The binder covers a mostly helical patch on the large ribosomal subunit protein uL18, where aromatic and aliphatic side chains lie among lysines and arginines, bordered by loops. The binder itself is a helical miniprotein of 64 residues.

Target sequence: MAHGPRYKLAFRRRREGKTDYRARYKMVETGKSRLVVRITTYHVIAQIINVGMNGDETLVSAHSKQLQKMGWLGGTSNTAAAYLTGYLCGKRALKEGIEEAVLDIGLRPAIRGSKVFAALKGAVDAGLNVPHGESVLPDESRIRGEHIMEYAESLDEEELRKRFSKYLERGLSPVDLPEHFDEIKKRIDEEV

Starting binder sequence: MTRKEYKELFEELLAMMEKYANDAEMLDIIEFLIDENFGDVPEYDAMYEILTARLEEAKRALAQ

Predicted starting complex, target first:
Amino acid sequence: MAHGPRYKLAFRRRREGKTDYRARYKMVETGKSRLVVRITTYHVIAQIINVGMNGDETLVSAHSKQLQKMGWLGGTSNTAAAYLTGYLCGKRALKEGIEEAVLDIGLRPAIRGSKVFAALKGAVDAGLNVPHGESVLPDESRIRGEHIMEYAESLDEEELRKRFSKYLERGLSPVDLPEHFDEIKKRIDEEV
Amino acid sequence: MTRKEYKELFEELLAMMEKYANDAEMLDIIEFLIDENFGDVPEYDAMYEILTARLEEAKRALAQ
């Protein structure tokens, strides 16, 4: 039977009290905060979290529900909301003097163009330095909903009401979505 | 929307994902429609989970 080589790796030694100074020194040297992005069924949450000696500390937080208070009429768990939440988080981070972070999407799959990367693009566009591959970011036209506007324009009135009823109830025509997105982004610029 | 309307939209979105499995722009539009109609309605979380799982599967297949 075919059998690959195996060796026992050295067992990991449990750290002692002296390791506290080495861990602290290493943390000071690398010093970067984490941009934590979490997507739930209902919301997007973006936070800047720092590793401290006594555990993690949230330095900045943004929640997609806050966009509603700024006049957002779209859903709070879609790609546009993810971008705007990341943008809000990034603006708040810079206001607090945080200039860089490392992305942490937890256990979510790293799918190109997904909501977590929309939130990343928002934070980066706000001015936060977060290392990433350019190919993972969704197109700005898709984030703004230009393709949604064009799709909605192709629908007859019955189909439009069926697929966009919540938007129409809130007073937002899907054909106006890109303008509305720009309005809320500008509102974030003004309020942070 | 009524329960009947949610069930009809659910079935239509599943059919659209199959019809447009190779169309990246339509899959993004379908994702938007899933989120906007099911993303903040806890009563229909099971439908949301099924739709998003099917969408993820379609997007992964297209990315290969």

All structures and binding outcomes here are computational estimates, and none has been measured. Each variant changes the binder and is compared with the working design, the best found up to that point, which is initially the starting sequence.

Problem: In binder helix 1, Leu9 grazes target Lys162 and Arg163. In helix 2, Ile29 rests against target His147, Ile148 and Tyr151. How does p.Leu9Tyr+p.Ile29Lys fare?

Solution: It ranks far lower, and no reliable bound structure emerges. Putting a charge against a largely nonpolar patch is a plausible cause, although the bulkier Tyr9 may also contribute.

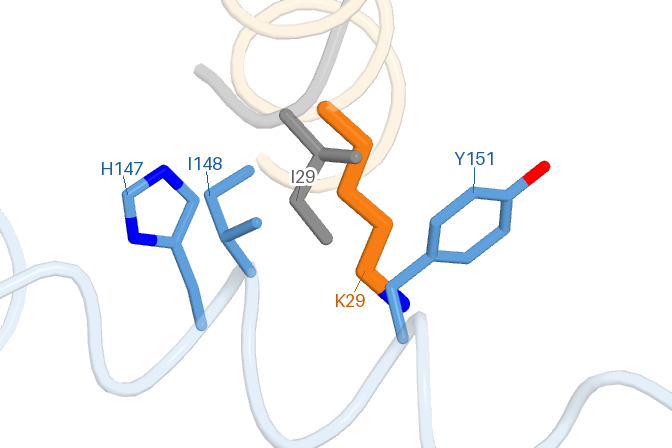
The p.Ile29Lys change beside target His147, Ile148 and Tyr151, with the old side chain gray, the new one orange and target residues blue. Only one of the repeated predictions is pictured each time, with dashes for its possible hydrogen bonds; some don't hold up in repeat predictions, and the text doesn't count them.

Problem: Leu9 skims target Lys162 and Arg163, and Glu56 in binder helix 3 skims target Pro109. What follows from p.Leu9Val+p.Glu56Leu?

Solution: The pair is predicted to impair binding. Val9 and Leu56 only brush target Lys162 and Ile111, respectively. Binder Tyr6 and Glu12 gain contacts, but Leu33 loses its packing against target Tyr151, perhaps the costlier shift. Neither change can be blamed alone.

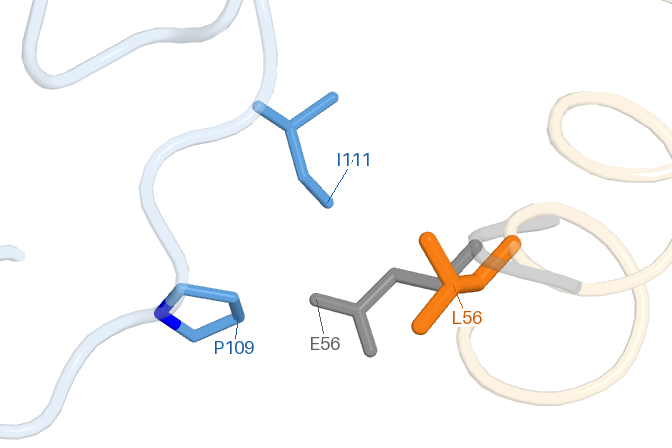
The p.Glu56Leu change with target Pro109 and Ile111.

Problem: Glu25 in binder helix 2 lies against target His147, near the like charge of target Glu150. What does p.Glu25Lys do?

Solution: The ranking is essentially unchanged. Lys25 keeps the His147 contact and forms a salt bridge with Glu150. Water may screen this pair enough to make it worth little.

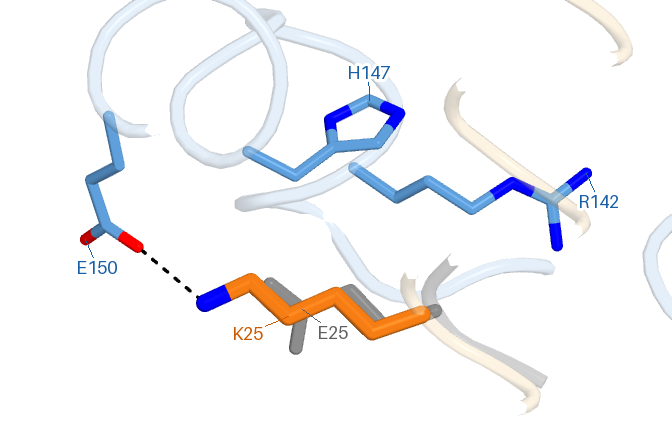
The p.Glu25Lys change with target Arg142, His147 and Glu150.

Problem: Glu31 in binder helix 2 leans on target Lys115. Where does p.Glu31Arg rank?

Solution: Far lower, with no trustworthy placement of the binder. Arginine brings a positive charge next to the lysine, so repulsion is the likely explanation.

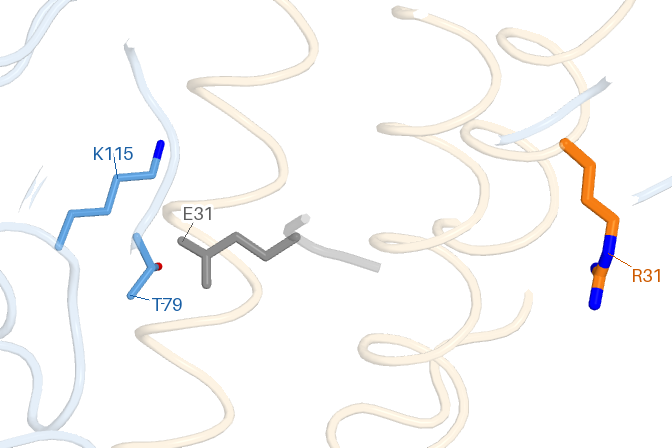
The p.Glu31Arg variant laid onto the earlier design's pose, with target Thr79 and Lys115.

Problem: In binder helix 2, Asp28 forms a salt bridge with target Arg142, and Phe32 nestles among target Ile148, Phe164, Tyr167 and Leu177. What is expected of p.Asp28Leu+p.Phe32Ile?

Solution: It is predicted to impair binding severely, leaving the complex uncertain. Leucine cannot pair with arginine's charge, and isoleucine probably fills the pocket poorly. Their separate costs are unknown.

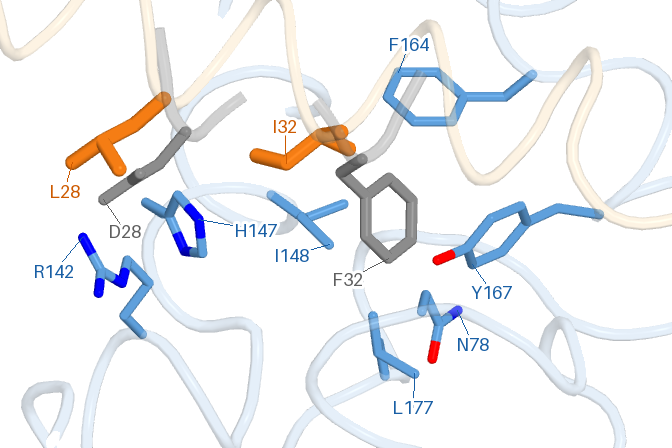
The p.Asp28Leu+p.Phe32Ile changes with target Asn78, Arg142, His147, Ile148, Phe164, Tyr167 and Leu177.

Problem: Phe32 sits in that same hydrophobic pocket. How does p.Phe32Met compare?

Solution: This variant ranks lower. Met32 reaches target Ile148, Phe164 and Tyr167 but not Leu177, and binder Glu36 and Asn37 lose hydrogen bonds to target Tyr167 and Lys166, respectively. A flexible chain seems an incomplete substitute for a broad, rigid ring.

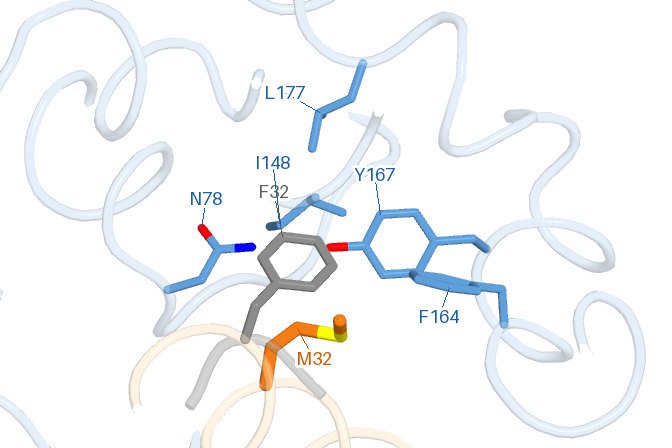
The p.Phe32Met change with target Asn78, Ile148, Phe164, Tyr167 and Leu177.

Problem: Phe32 meets this pocket from within helix 2. What about p.Phe32Pro?

Solution: The ranking falls steeply, and no dependable complex is modelled. Proline lacks both the ring's reach and a backbone NH for helical hydrogen bonding, so it probably empties the pocket and distorts the helix.

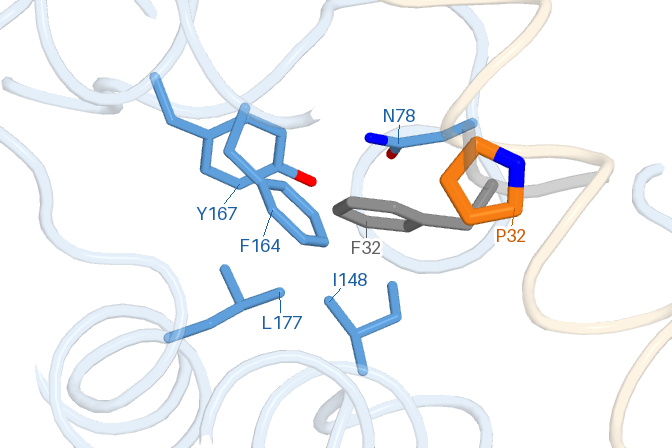
The p.Phe32Pro change with target Asn78, Ile148, Phe164, Tyr167 and Leu177.

Problem: Asn37, at the end of binder helix 2, hydrogen bonds to the backbone of target Arg163, while its own backbone bonds to target Lys166. What does p.Asn37Tyr bring?

Solution: It ranks much lower, without a credible docking arrangement. A large ring may not fit where a short amide approaches the target backbone so closely.

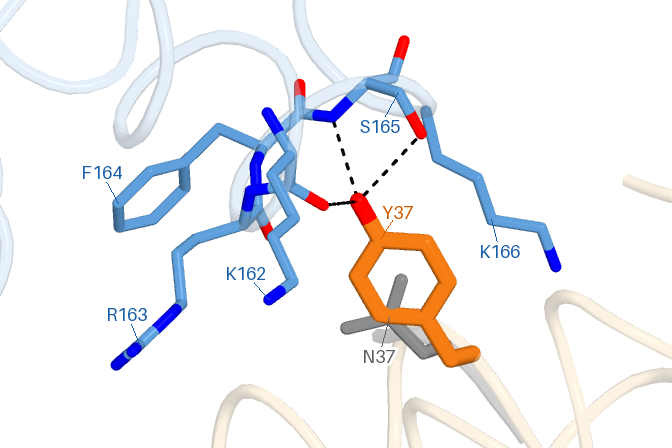
The p.Asn37Tyr change with target residues Lys162 through Lys166.

Problem: Met16 in binder helix 1 lightly contacts target Tyr151 and Arg163. Glu36 in helix 2 hydrogen bonds to target Asn78, Tyr167 and the Gly75 backbone, and pairs with Arg170. How does p.Met16His+p.Glu36Leu rank?

Solution: Far below the working design, with the binder's position unresolved. Leucine's side chain can make none of those polar bonds, which probably hurts, but His16 could share responsibility.

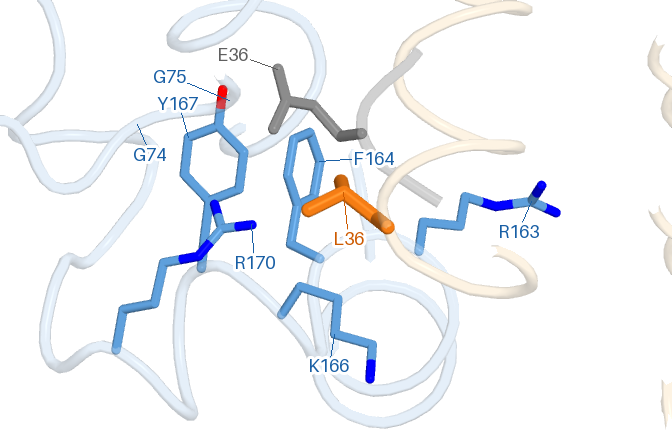
The p.Glu36Leu change with target residues including Gly75, Tyr167 and Arg170.

Problem: Tyr6 in binder helix 1 brushes target Lys166, and Glu56 brushes target Pro109. What results from p.Tyr6Pro+p.Glu56Tyr?

Solution: The variant is predicted to impair binding. Tyr56 settles against target Ile111 and binder Glu8 pairs with target Lys162, but Pro6 makes no lasting contact and binder Asn37 loses its backbone bond to Lys166. Proline may unsettle helix 1, though its effect is not isolated.

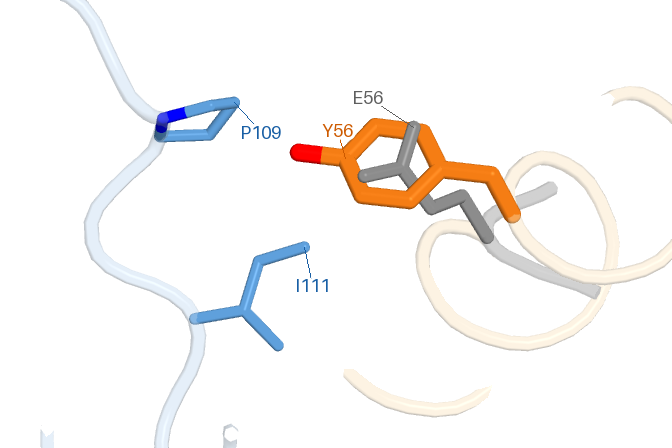
The p.Glu56Tyr change with target Pro109 and Ile111.

Problem: Gly39, in the binder loop after helix 2, just reaches target Thr41 and Tyr42. What is the effect of p.Gly39Gln?

Solution: It ranks lower. Gln39 lies against Tyr42, hydrogen bonds to target Ser77 and bonds through its backbone to target Lys166, while binder Asn37 loses its own bond to that lysine. The turn may need glycine's backbone freedom more than these added contacts.

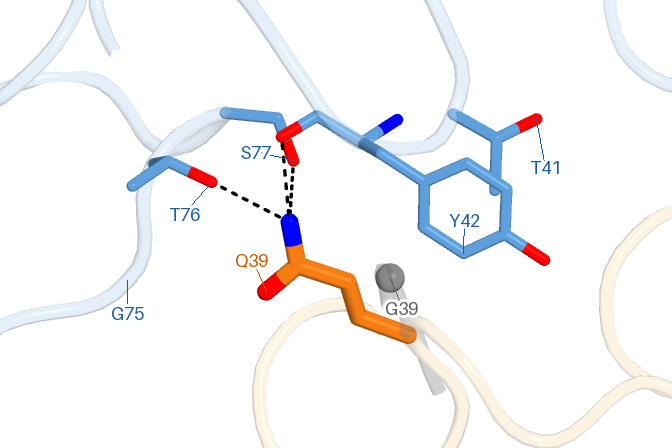
The p.Gly39Gln change with target Thr41, Tyr42, Gly75, Thr76 and Ser77.

Problem: Glu36 links binder helix 2 to target Gly75, Asn78, Tyr167 and Arg170. How does p.Glu36Pro perform?

Solution: It is predicted to impair binding greatly, and no convincing complex forms. Proline removes the carboxylate and probably disturbs the helix as well.

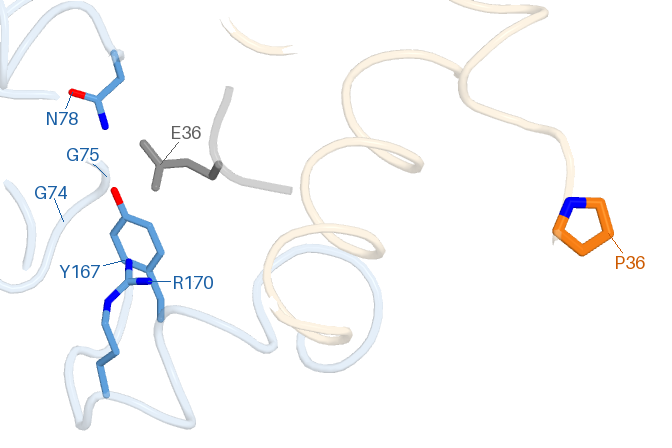
The p.Glu36Pro variant laid onto the earlier design's pose, with target Gly74, Gly75, Asn78, Tyr167 and Arg170.

Problem: Binder Asn37 bonds to the target's Arg163 backbone and to Lys166. Where does p.Asn37Leu land?

Solution: It ranks lower. Leu37 retains the backbone bond to Lys166 but not the bond to Arg163, and binder Glu36 lets go of target Gly75 and its hydrogen bond to Tyr167. New packing elsewhere does not compensate. Together with the tyrosine result, this suggests a need for a small polar side chain.

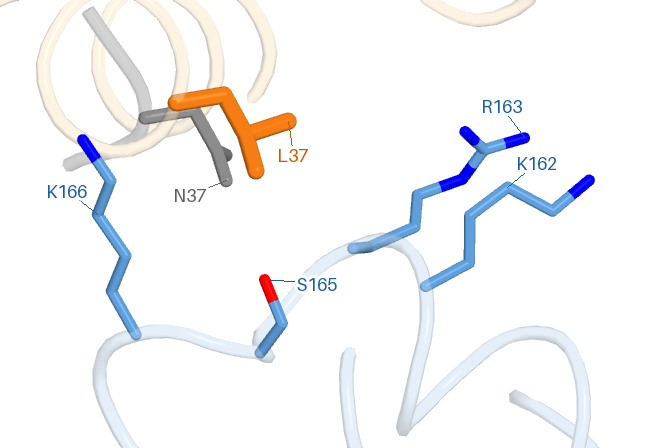
The p.Asn37Leu change with target Lys162, Arg163, Ser165 and Lys166.

Problem: Binder Met16 has only glancing contact with target Tyr151 and Arg163. What happens with p.Met16Arg?

Solution: The variant ranks far lower and yields no reliable binding geometry. Such light contacts hardly explain this. Arginine may repel Arg163, or the binder's own helices may need a nonpolar residue here, which would also fit the earlier histidine variant.

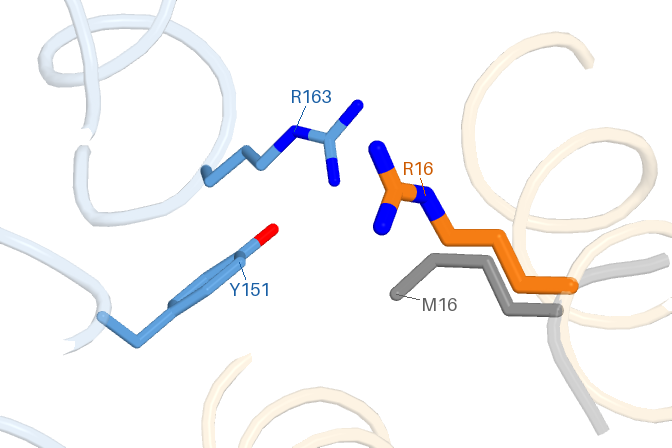
The p.Met16Arg change with target Tyr151 and Arg163.

Problem: Glu36 bonds to target Gly75, Asn78, Tyr167 and Arg170, whereas Thr52 in binder helix 3 has no persistent target contact. What comes of p.Glu36Asp+p.Thr52Ser?

Solution: The pair is predicted to improve binding and becomes the working design. Asp36 hydrogen bonds to Asn78 and Tyr167 and fits against both, without the Arg170 salt bridge. Ser52 stays clear of the target. The shorter acid may sit more snugly, but the gain belongs to the pair.

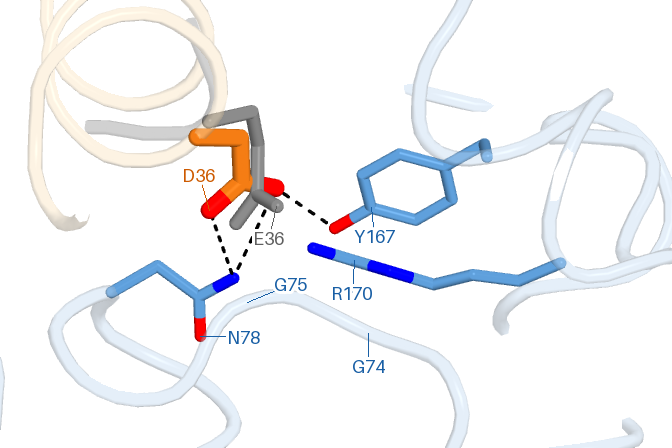
The p.Glu36Asp change with target Gly74, Gly75, Asn78, Tyr167 and Arg170.

Problem: In this working design, Glu56 makes no consistent contact with the target. How does p.Glu56Ala rank?

Solution: Higher, and it is carried forward. Ala56 makes no steady contact either. Binder Glu25 gains a salt bridge with target Arg142, while Asp28 loses its packing there. The contacts offer no clear explanation, though alanine's preference for helices could help.

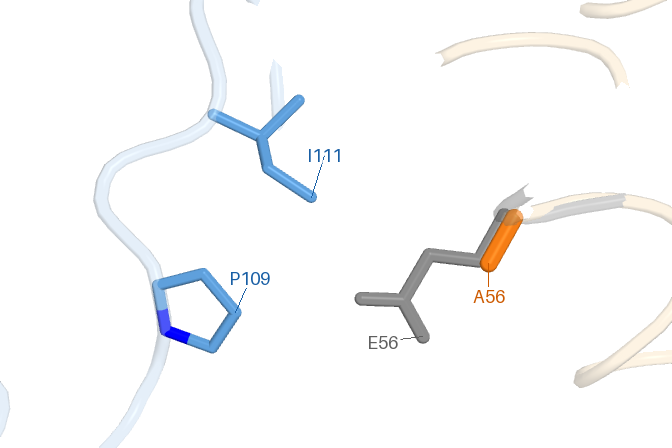
The p.Glu56Ala change with target Pro109 and Ile111.

Problem: Val41, in the binder loop before helix 3, grazes target Tyr42 and Lys166. What does p.Val41Asp do?

Solution: This change is predicted to improve binding and joins the working design. Asp41 only skims Tyr42, while binder Met1 now meets Lys166 and Asp28 regains its packing against target Arg142. An acid may suit the positively charged surroundings, although it forms no salt bridge itself.

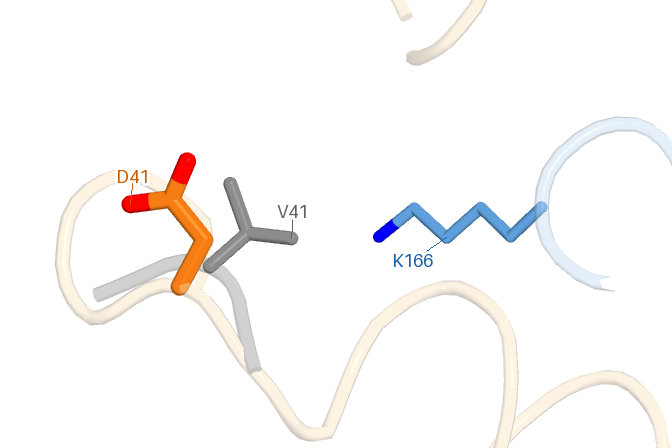
The p.Val41Asp change with target Lys166.

Problem: Binder Tyr6 now hydrogen bonds to target Lys166, and Tyr48 in helix 3 rests on target Thr41. What is the outcome of p.Tyr6Glu+p.Tyr48Ser?

Solution: It ranks lower and is not kept. Glu6 has no stable target contact, and Ser48 scarcely reaches Thr41. Binder Met1 leaves Lys166, and Asp36 loses a bond to the target Gly75 backbone that the working design has. The rings probably support the interface edges, but their contributions cannot be separated.

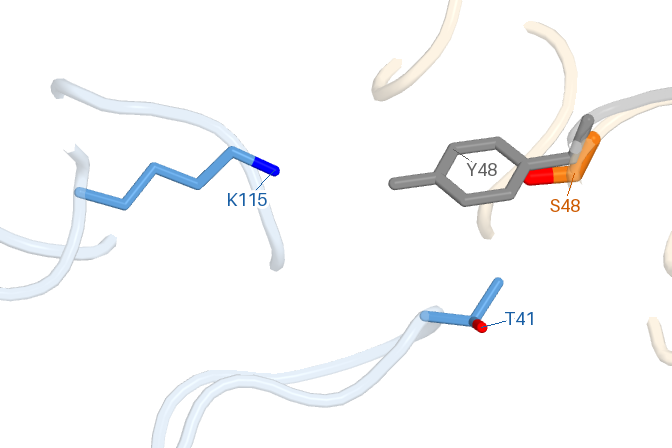
The p.Tyr48Ser change with target Thr41 and Lys115.

The best design overall carries p.Glu36Asp+p.Val41Asp+p.Thr52Ser+p.Glu56Ala. It ranks far higher than the start, and its interface is predicted with confidence.

Final binder sequence: MTRKEYKELFEELLAMMEKYANDAEMLDIIEFLIDDNFGDDPEYDAMYEILSARLAEAKRALAQ

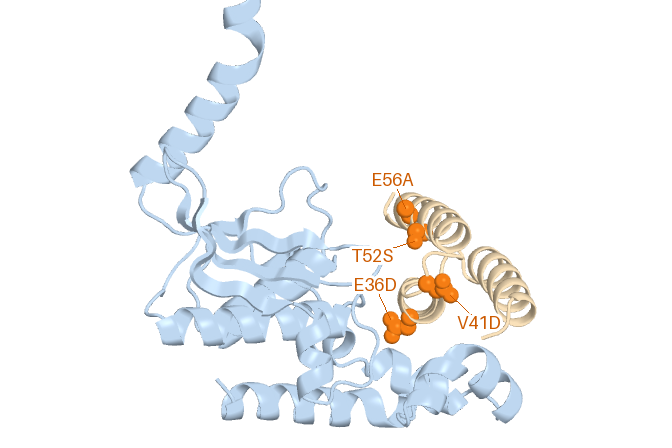
The whole final complex, with the target pale blue, the binder pale orange and side chains that differ from the start as orange spheres.

For this target, the predictions favor an interface carried by binder helix 2. Its center is hydrophobic: Phe32 fills the pocket of target Ile148, Phe164, Tyr167 and Leu177, while Ile29 and Leu33 cover target Tyr151 and its neighbors. Short polar side chains follow, with Asp36 bonding to target Gly75, Asn78 and Tyr167, and Asn37 to the target Arg163 backbone.

Around this center, the modelled design answers the target's positive charges with acids: binder Glu12 pairs with Arg163, Asp28 with Arg142, Asp35 with Lys115 and Asp40 with Lys166. The predictions also favor binder Met16, Glu31, Gly39, Asp41 and Ala56 and, on paired evidence only, the tyrosines at 6 and 48. Position 25 accepts either charge.

They disfavor proline in the contacting helices, arginine at 16 or 31, smaller or more flexible replacements for Phe32, and nonpolar or bulky residues at 36 and 37. Added contacts at the rim do not by themselves predict stronger binding, especially when bonds near the center are lost.